The target was an ArsC/Spx/MgsR family protein from Streptococcus, with the sequence MSKEDTQVIDALYSEKNDLTIYHNQSCSKSLAVLELLREAGYEPRVINYLTETPSPAELASLGLNAKDLLRRTDQLYTDLELSDDLSDQEIFTLLAEHPSLIERPIVVYKGQALICRPPERVWELVQKK

The starting binder was a nanobody (VHH) of 119 residues, with the sequence EVQLVESGGGVVQPGGSLRLSCAASGSTFIILAMAWYRQAPGKQRELVALIYFLGRTKSADSVKGRFTISRVNAKDTVYLQMNSLRPEDTALYYCYMLVYQGNSKHSYWGQGTLVTVSS

Predicted starting complex, target first:
Amino acid sequence: MSKEDTQVIDALYSEKNDLTIYHNQSCSKSLAVLELLREAGYEPRVINYLTETPSPAELASLGLNAKDLLRRTDQLYTDLELSDDLSDQEIFTLLAEHPSLIERPIVVYKGQALICRPPERVWELVQKK
Amino acid sequence: EVQLVESGGGVVQPGGSLRLSCAASGSTFIILAMAWYRQAPGKQRELVALIYFLGRTKSADSVKGRFTISRVNAKDTVYLQMNSLRPEDTALYYCYMLVYQGNSKHSYWGQGTLVTVSS
Repeated sequence: MSKEDTQVIDALYSEKNDLTIYHNQSCSKSLAVLELLREAGYEPRVINYLTETPSPAELASLGLNAKDLLRRTDQLYTDLELSDDLSDQEIFTLLAEHPSLIERPIVVYKGQALICRPPERVWELVQKK
Repeated sequence: EVQLVESGGGVVQPGGSLRLSCAASGSTFIILAMAWYRQAPGKQRELVALIYFLGRTKSADSVKGRFTISRVNAKDTVYLQMNSLRPEDTALYYCYMLVYQGNSKHSYWGQGTLVTVSS
């Protein structure tokens, strides 16, 4: 990885300084994480990813393992008859087209992202006040 | 493979303006970021301006207020509008794109377009 690649990647992640949660209000773990953050005095930017669906580029920029983002147990995944050997690029594209397949909740803070399952994992990323 | 083609360089007097453009073509990819770098003779290559997929930009302090990076979402094209040009802006300007392909990030560079600012 070149010096320029590192410079661009670092700048890309530094633009995610705001505390953000990719949230599904029908998901108990997603609700729990949002409540944990609010009880601790944070007010995250809340993205309803089902209606404000992230683009493939946004998903790829999170720096998460693409396979961890993909909910393989969802009926839609089964119905689409997808291959087990999808590339990361193919996964990001798929998730943008079918956002119900996105694993949640995702918390982003200071250029780092984490899937908070169980909800208490949020404290690996955000300081408990 | 992705190929980047720059255009818009040339010779201009101090105070003048130029608009650089860069278009990407090739295999399918997800563009994460686009940038312009420049390298003057005897100097290290430096970032001039950067634009993210969400539209946010960053510029080097030396060009803030004078240079504006922009992109066309319907095309894989990035622009650099350079105003109030100074002799110290003379350099070879390179287009750079960071993309996701397959399972990893890859970077691509154009061949460079020369900008000369002299009276």

The site was mostly helical. It included a target stretch from K3 to E15, where hydrophobic V8, I9, A11 and L12 lay among polar residues, a patch from S55 to S61, and another formed by S87, D88, Q89 and F92. Residues are numbered sequentially along each chain, not by an antibody scheme. All structures and effects on binding described here were computed, and however reasonable they look, none was measured.

Step 1 made K105→F in the binder's CDR3, where the lysine lay against target I9. The mutation was predicted to destabilize the complex, and the starting design remained the running best. No reliable binding mode emerged, leaving it unclear why a ring fared poorly beside a hydrophobic neighbour.

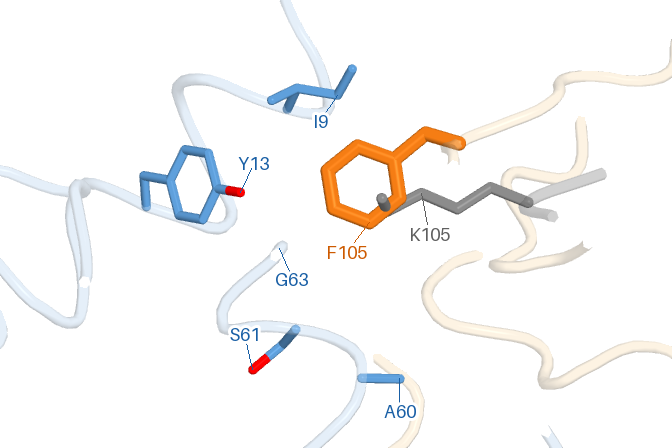
K105→F near target I9 and Y13, with the old side chain in gray, the new one in orange and target residues in blue. Here and below, any dashes link polar atoms that lie close in one sampled model; the text follows the consensus of the predictions, so the two can differ.

Step 2 tried L32→Y in CDR1, replacing a leucine that touched target A57. Predicted affinity decreased sharply, and the leucine stayed. The variant could not be placed with confidence; a tyrosine may have been too bulky for this space.

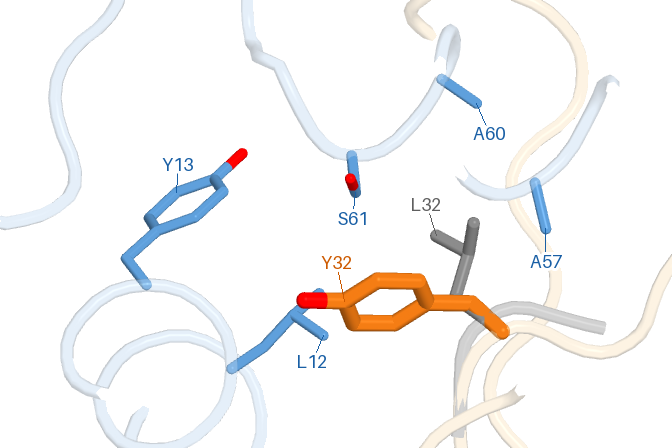
L32→Y, overlaid on the earlier pose, near target L12, A57 and A60.

Step 3 combined two CDR1 mutations, T28→S and I31→P. The threonine only grazed target Q89, as the isoleucine did target A57. The modelled interface improved, and the pair entered the running best. Binder S28 now hydrogen-bonded to target Q89 and P31 remained marginal, while binder F53 lost contact with target L12 and S61. The new bond may have helped, or proline may have stiffened the loop, but the two effects could not be separated.

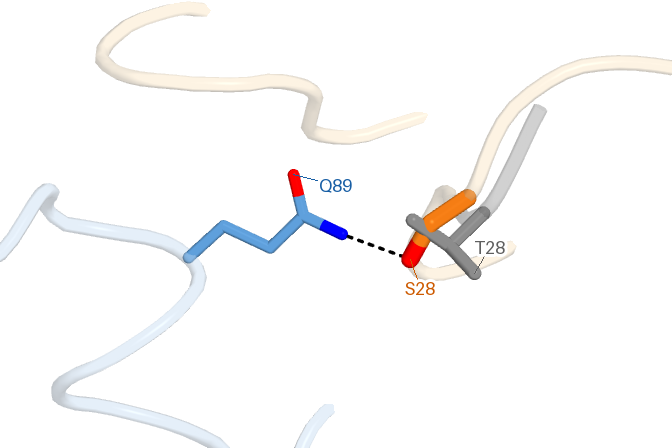
T28→S beside target Q89.

Step 4 paired Y52→W in CDR2 with Y100→T in CDR3. Binder Y52 rested on target A11 and L12 and hydrogen-bonded to their backbone. Binder Y100 lay against target A60, D88 and F92, with a hydrogen bond to D88. Together the mutations were predicted to destabilize the complex greatly, and both were dropped. With no dependable structure, either crowding by tryptophan or the loss of the ring at 100 remained a possible cause.

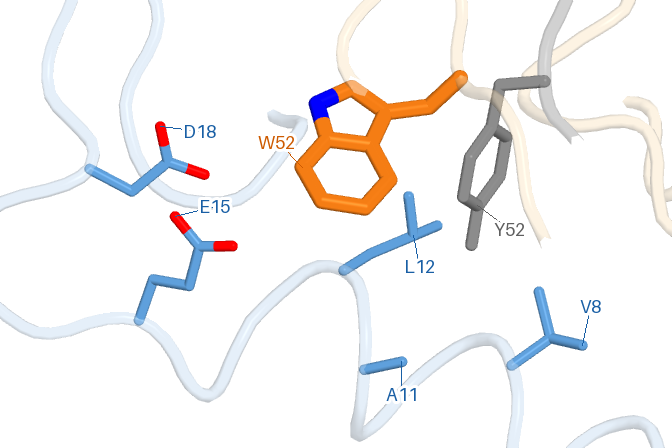
Y52→W near target A11, L12 and E15.

Step 5 returned to the binder leucine beside target A57 with L32→F. The modelled interface deteriorated badly, so the running best stood. Again the binding mode was uncertain. Because phenylalanine lacks tyrosine's hydroxyl, the ring itself was the likelier problem in both variants.

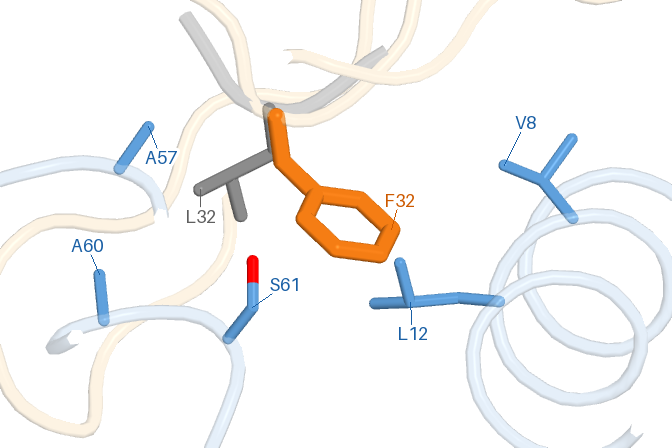
L32→F, overlaid on the earlier pose, near target L12, A57 and A60.

Step 6 made Y52→M and G102→L. The tyrosine covered target A11 and L12, and the CDR3 glycine formed backbone hydrogen bonds with target D88 and Q89. A large decrease in predicted affinity followed, and neither mutation was kept. No trustworthy complex was obtained. Glycine permits close approaches and backbone angles that leucine does not, which may have mattered, although methionine could also have contributed.

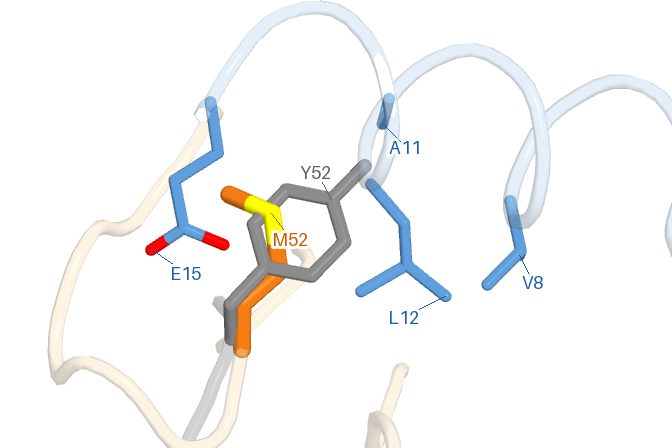
Y52→M near target A11, L12 and E15.

Step 7 introduced I30→M in CDR1, where isoleucine nestled among target P56, A57, Q89 and F92. This was predicted to destabilize the complex strongly and was discarded. The variant had no well-defined placement. Both side chains are hydrophobic, so the site probably favored isoleucine's compact, branched shape over a longer, flexible chain.

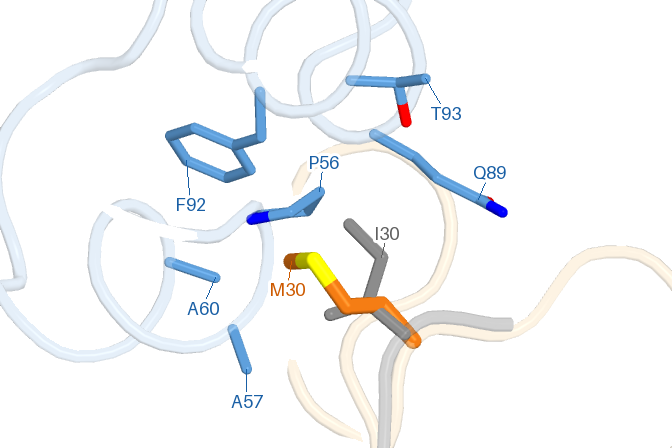
I30→M, overlaid on the earlier pose, near target P56, A57, Q89 and F92.

Step 8 replaced two CDR3 tyrosines, with Y96→R and Y100→L. The first hydrogen-bonded to target D5 and touched V8; the second contacted target A60, D88 and F92. Predicted affinity decreased steeply, and both tyrosines were retained. The new contacts could not be established. Arginine might have brought charge too near target V8, and leucine had no hydroxyl to offer target D88.

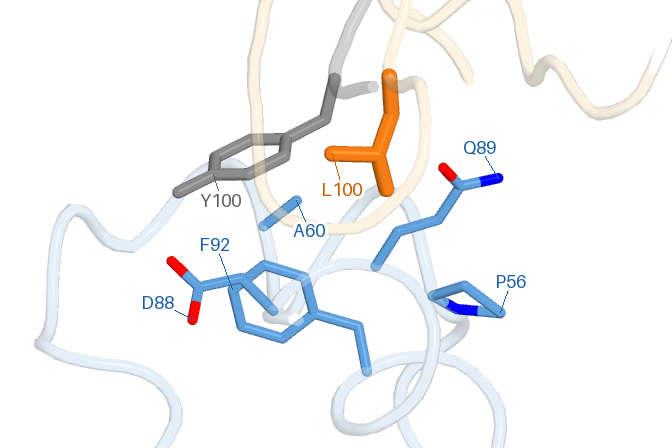
Y100→L, overlaid on the earlier pose, near target A60, D88 and F92.

Step 9 tested L32→I with L98→N, altering the binder leucines that met target A57 and V8, respectively. The result was a severe deterioration of the modelled interface, and the pair was set aside. No convincing arrangement was found. A polar amide is a poor partner for valine, and isoleucine branches closer to the backbone than leucine, so either mutation could have disturbed the packing.

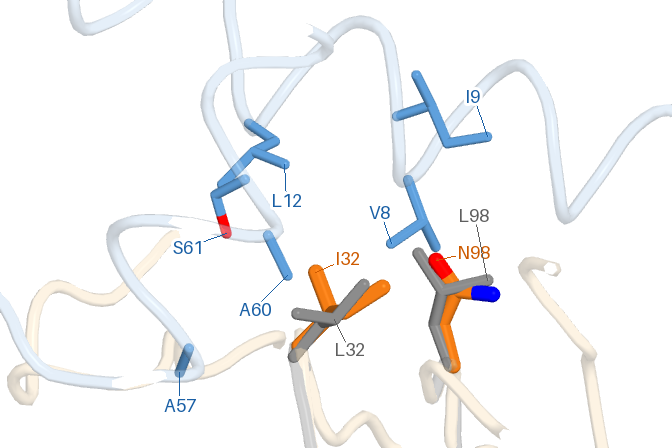
L32→I and L98→N, overlaid on the earlier pose, near target V8, I9 and A57.

Step 10 made Y52→I alone, replacing the tyrosine that packed and hydrogen-bonded at target A11 and L12. Predicted affinity increased, and this variant became the running best. Isoleucine kept the packing without the hydrogen bonds, and binder L32 gained contact with target L12. A smaller aliphatic side chain perhaps let the hydrophobic surfaces settle together. The bonds were evidently dispensable, a reason not to blame their loss for steps 4 and 6.

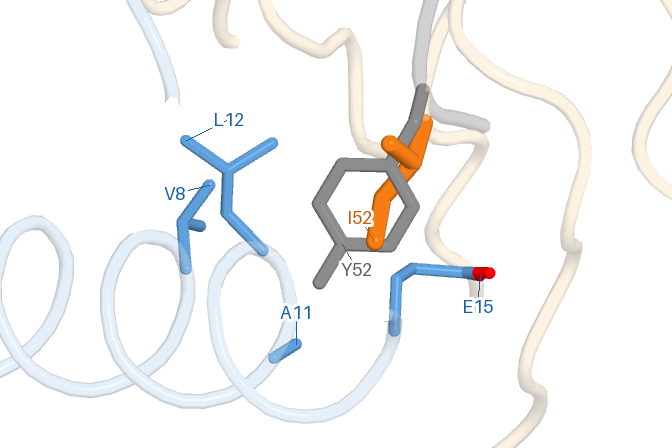
Y52→I near target A11, L12 and E15.

Step 11 joined I52→H to Y100→K. The isoleucine sat on target A11 and L12, and the tyrosine on target A60, D88 and F92. The pair was predicted to be highly destabilizing to the complex and went no further. Its binding mode was unresolved. Lysine could in principle pair with target D88, but both mutations put more polar groups against hydrophobic surface, which may have cost more.

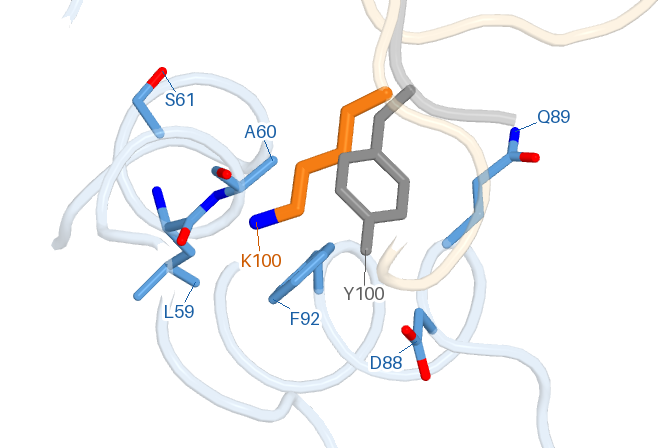
Y100→K, overlaid on the earlier pose, near target A60, D88 and F92.

Step 12 made K105→F and H106→R in CDR3. By then the lysine touched target I9 and hydrogen-bonded to target Y13, while the histidine had no persistent contact. The mutations were predicted to stabilize the complex, and both joined the running best. Binder F105 spread over target I9, L12 and Y13, whereas R106 made no lasting contact. Binder L98 gained target I9, and binder L32 lost target L12. Wider hydrophobic coverage was a plausible benefit, yet K105→F had lowered predicted affinity in step 1. The difference could have come from R106 or from the mutations accepted in between.

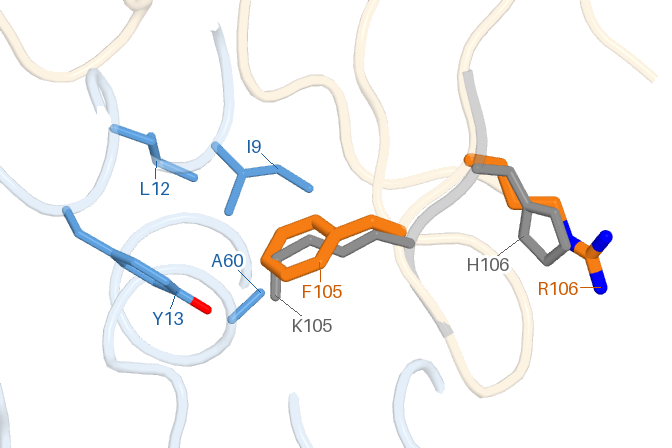
K105→F and H106→R near target I9, L12 and Y13.

Step 13 tried L50→S in CDR2 with Y100→S. The leucine contacted target V8, and the tyrosine still bridged target A60, D88 and F92. Predicted affinity decreased markedly, leaving the running best unchanged. The complex could not be modelled reliably, but two small serines would presumably have left gaps at both patches.

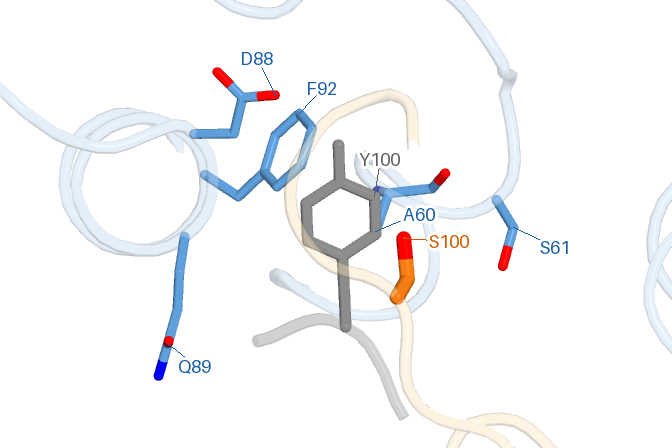
Y100→S, overlaid on the earlier pose, near target A60, D88 and F92.

Step 14 made S28→L, at a serine whose backbone hydrogen-bonded to target Q89. The modelled interface deteriorated considerably, and serine was kept. Leucine merely brushed target Q89. Binder Y100 and G102 lost hydrogen bonds to target D88 and binder I52 lost its packing on target E15, though binder L32 reached target A60. Such scattered changes suggested that the larger side chain had shifted how the nanobody sat.

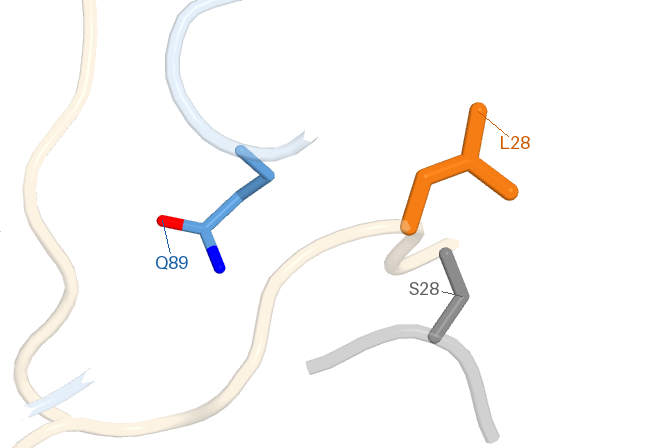
S28→L beside target Q89.

Step 15, F105→G, removed the binder ring covering target I9, L12 and Y13. A major destabilization of the complex was predicted, so phenylalanine remained. Glycine held no stable contact. Binder L32 regained target L12, but binder I52, L54 and L98 lost their packing on target E15, A57 and I9, respectively. The ring apparently supported the surrounding interface in this background, although glycine may also have loosened the loop.

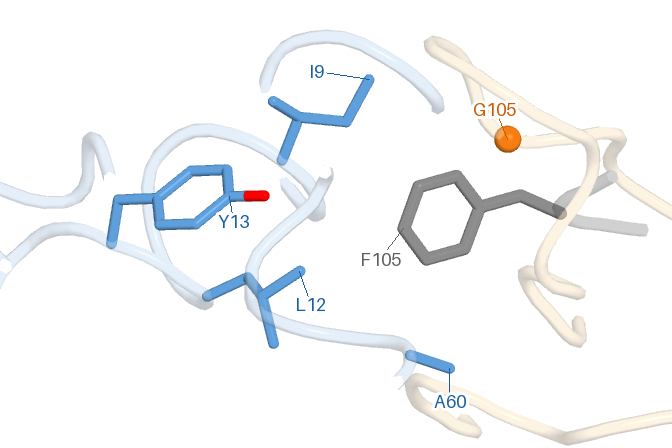
F105→G near target I9, L12 and Y13.

Step 16 placed L50→Y at the binder leucine resting on target V8. Predicted affinity decreased substantially, and the mutation was not adopted. The tyrosine met target A11 instead of V8. Binder Y37 and Y96 gained contacts with target E4, while binder L47 lost target Q7. The ring was probably too large to take leucine's place.

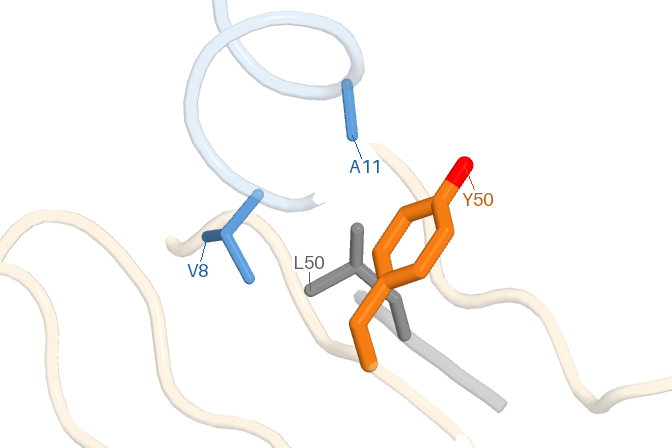
L50→Y near target V8 and A11.

The best design overall came from step 12 and carried T28→S, I31→P, Y52→I, K105→F and H106→R. Its interface was modelled with confidence, and its predicted affinity was far above that of the start. Its sequence was EVQLVESGGGVVQPGGSLRLSCAASGSSFIPLAMAWYRQAPGKQRELVALIIFLGRTKSADSVKGRFTISRVNAKDTVYLQMNSLRPEDTALYYCYMLVYQGNSFRSYWGQGTLVTVSS

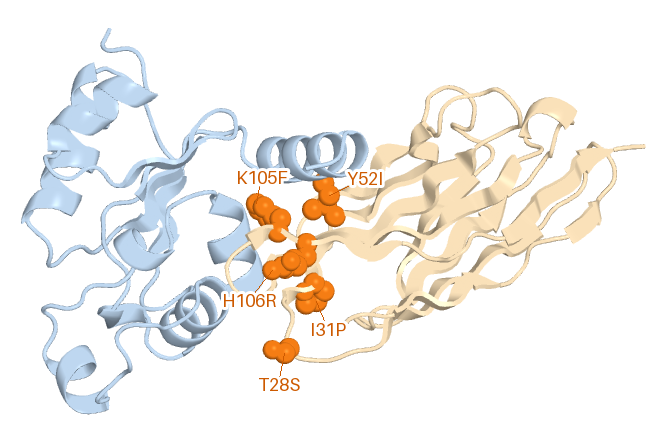
The whole final complex, with the target in pale blue, the binder in pale orange and the side chains that differ from the start as orange spheres.

Against this target, the predictions favored closely fitted hydrophobic side chains. Binder L50 and L98 covered target V8 and I9, and binder I52 covered target A11 and L12. Binder F105 lay across target I9, L12 and Y13, but was favored only alongside the other accepted mutations. Around target A57, the preferred binder residues were a branched I30 and an aliphatic L32.

Polar contacts bordered this packing. Binder R45 and R56 formed salt bridges with target E4 and E15, and binder Y96 and S107 hydrogen-bonded to target D5; none of these was mutated alone. Target D88 and Q89 were held by binder S28, Y100, G102 and N103. Every variant lacking Y100 or G102 had much lower predicted affinity, though each carried a second mutation. The predictions thus favored keeping those two residues and avoiding rings at binder positions 32 and 50, methionine at 30, a bulky leucine at 28 and glycine at 105.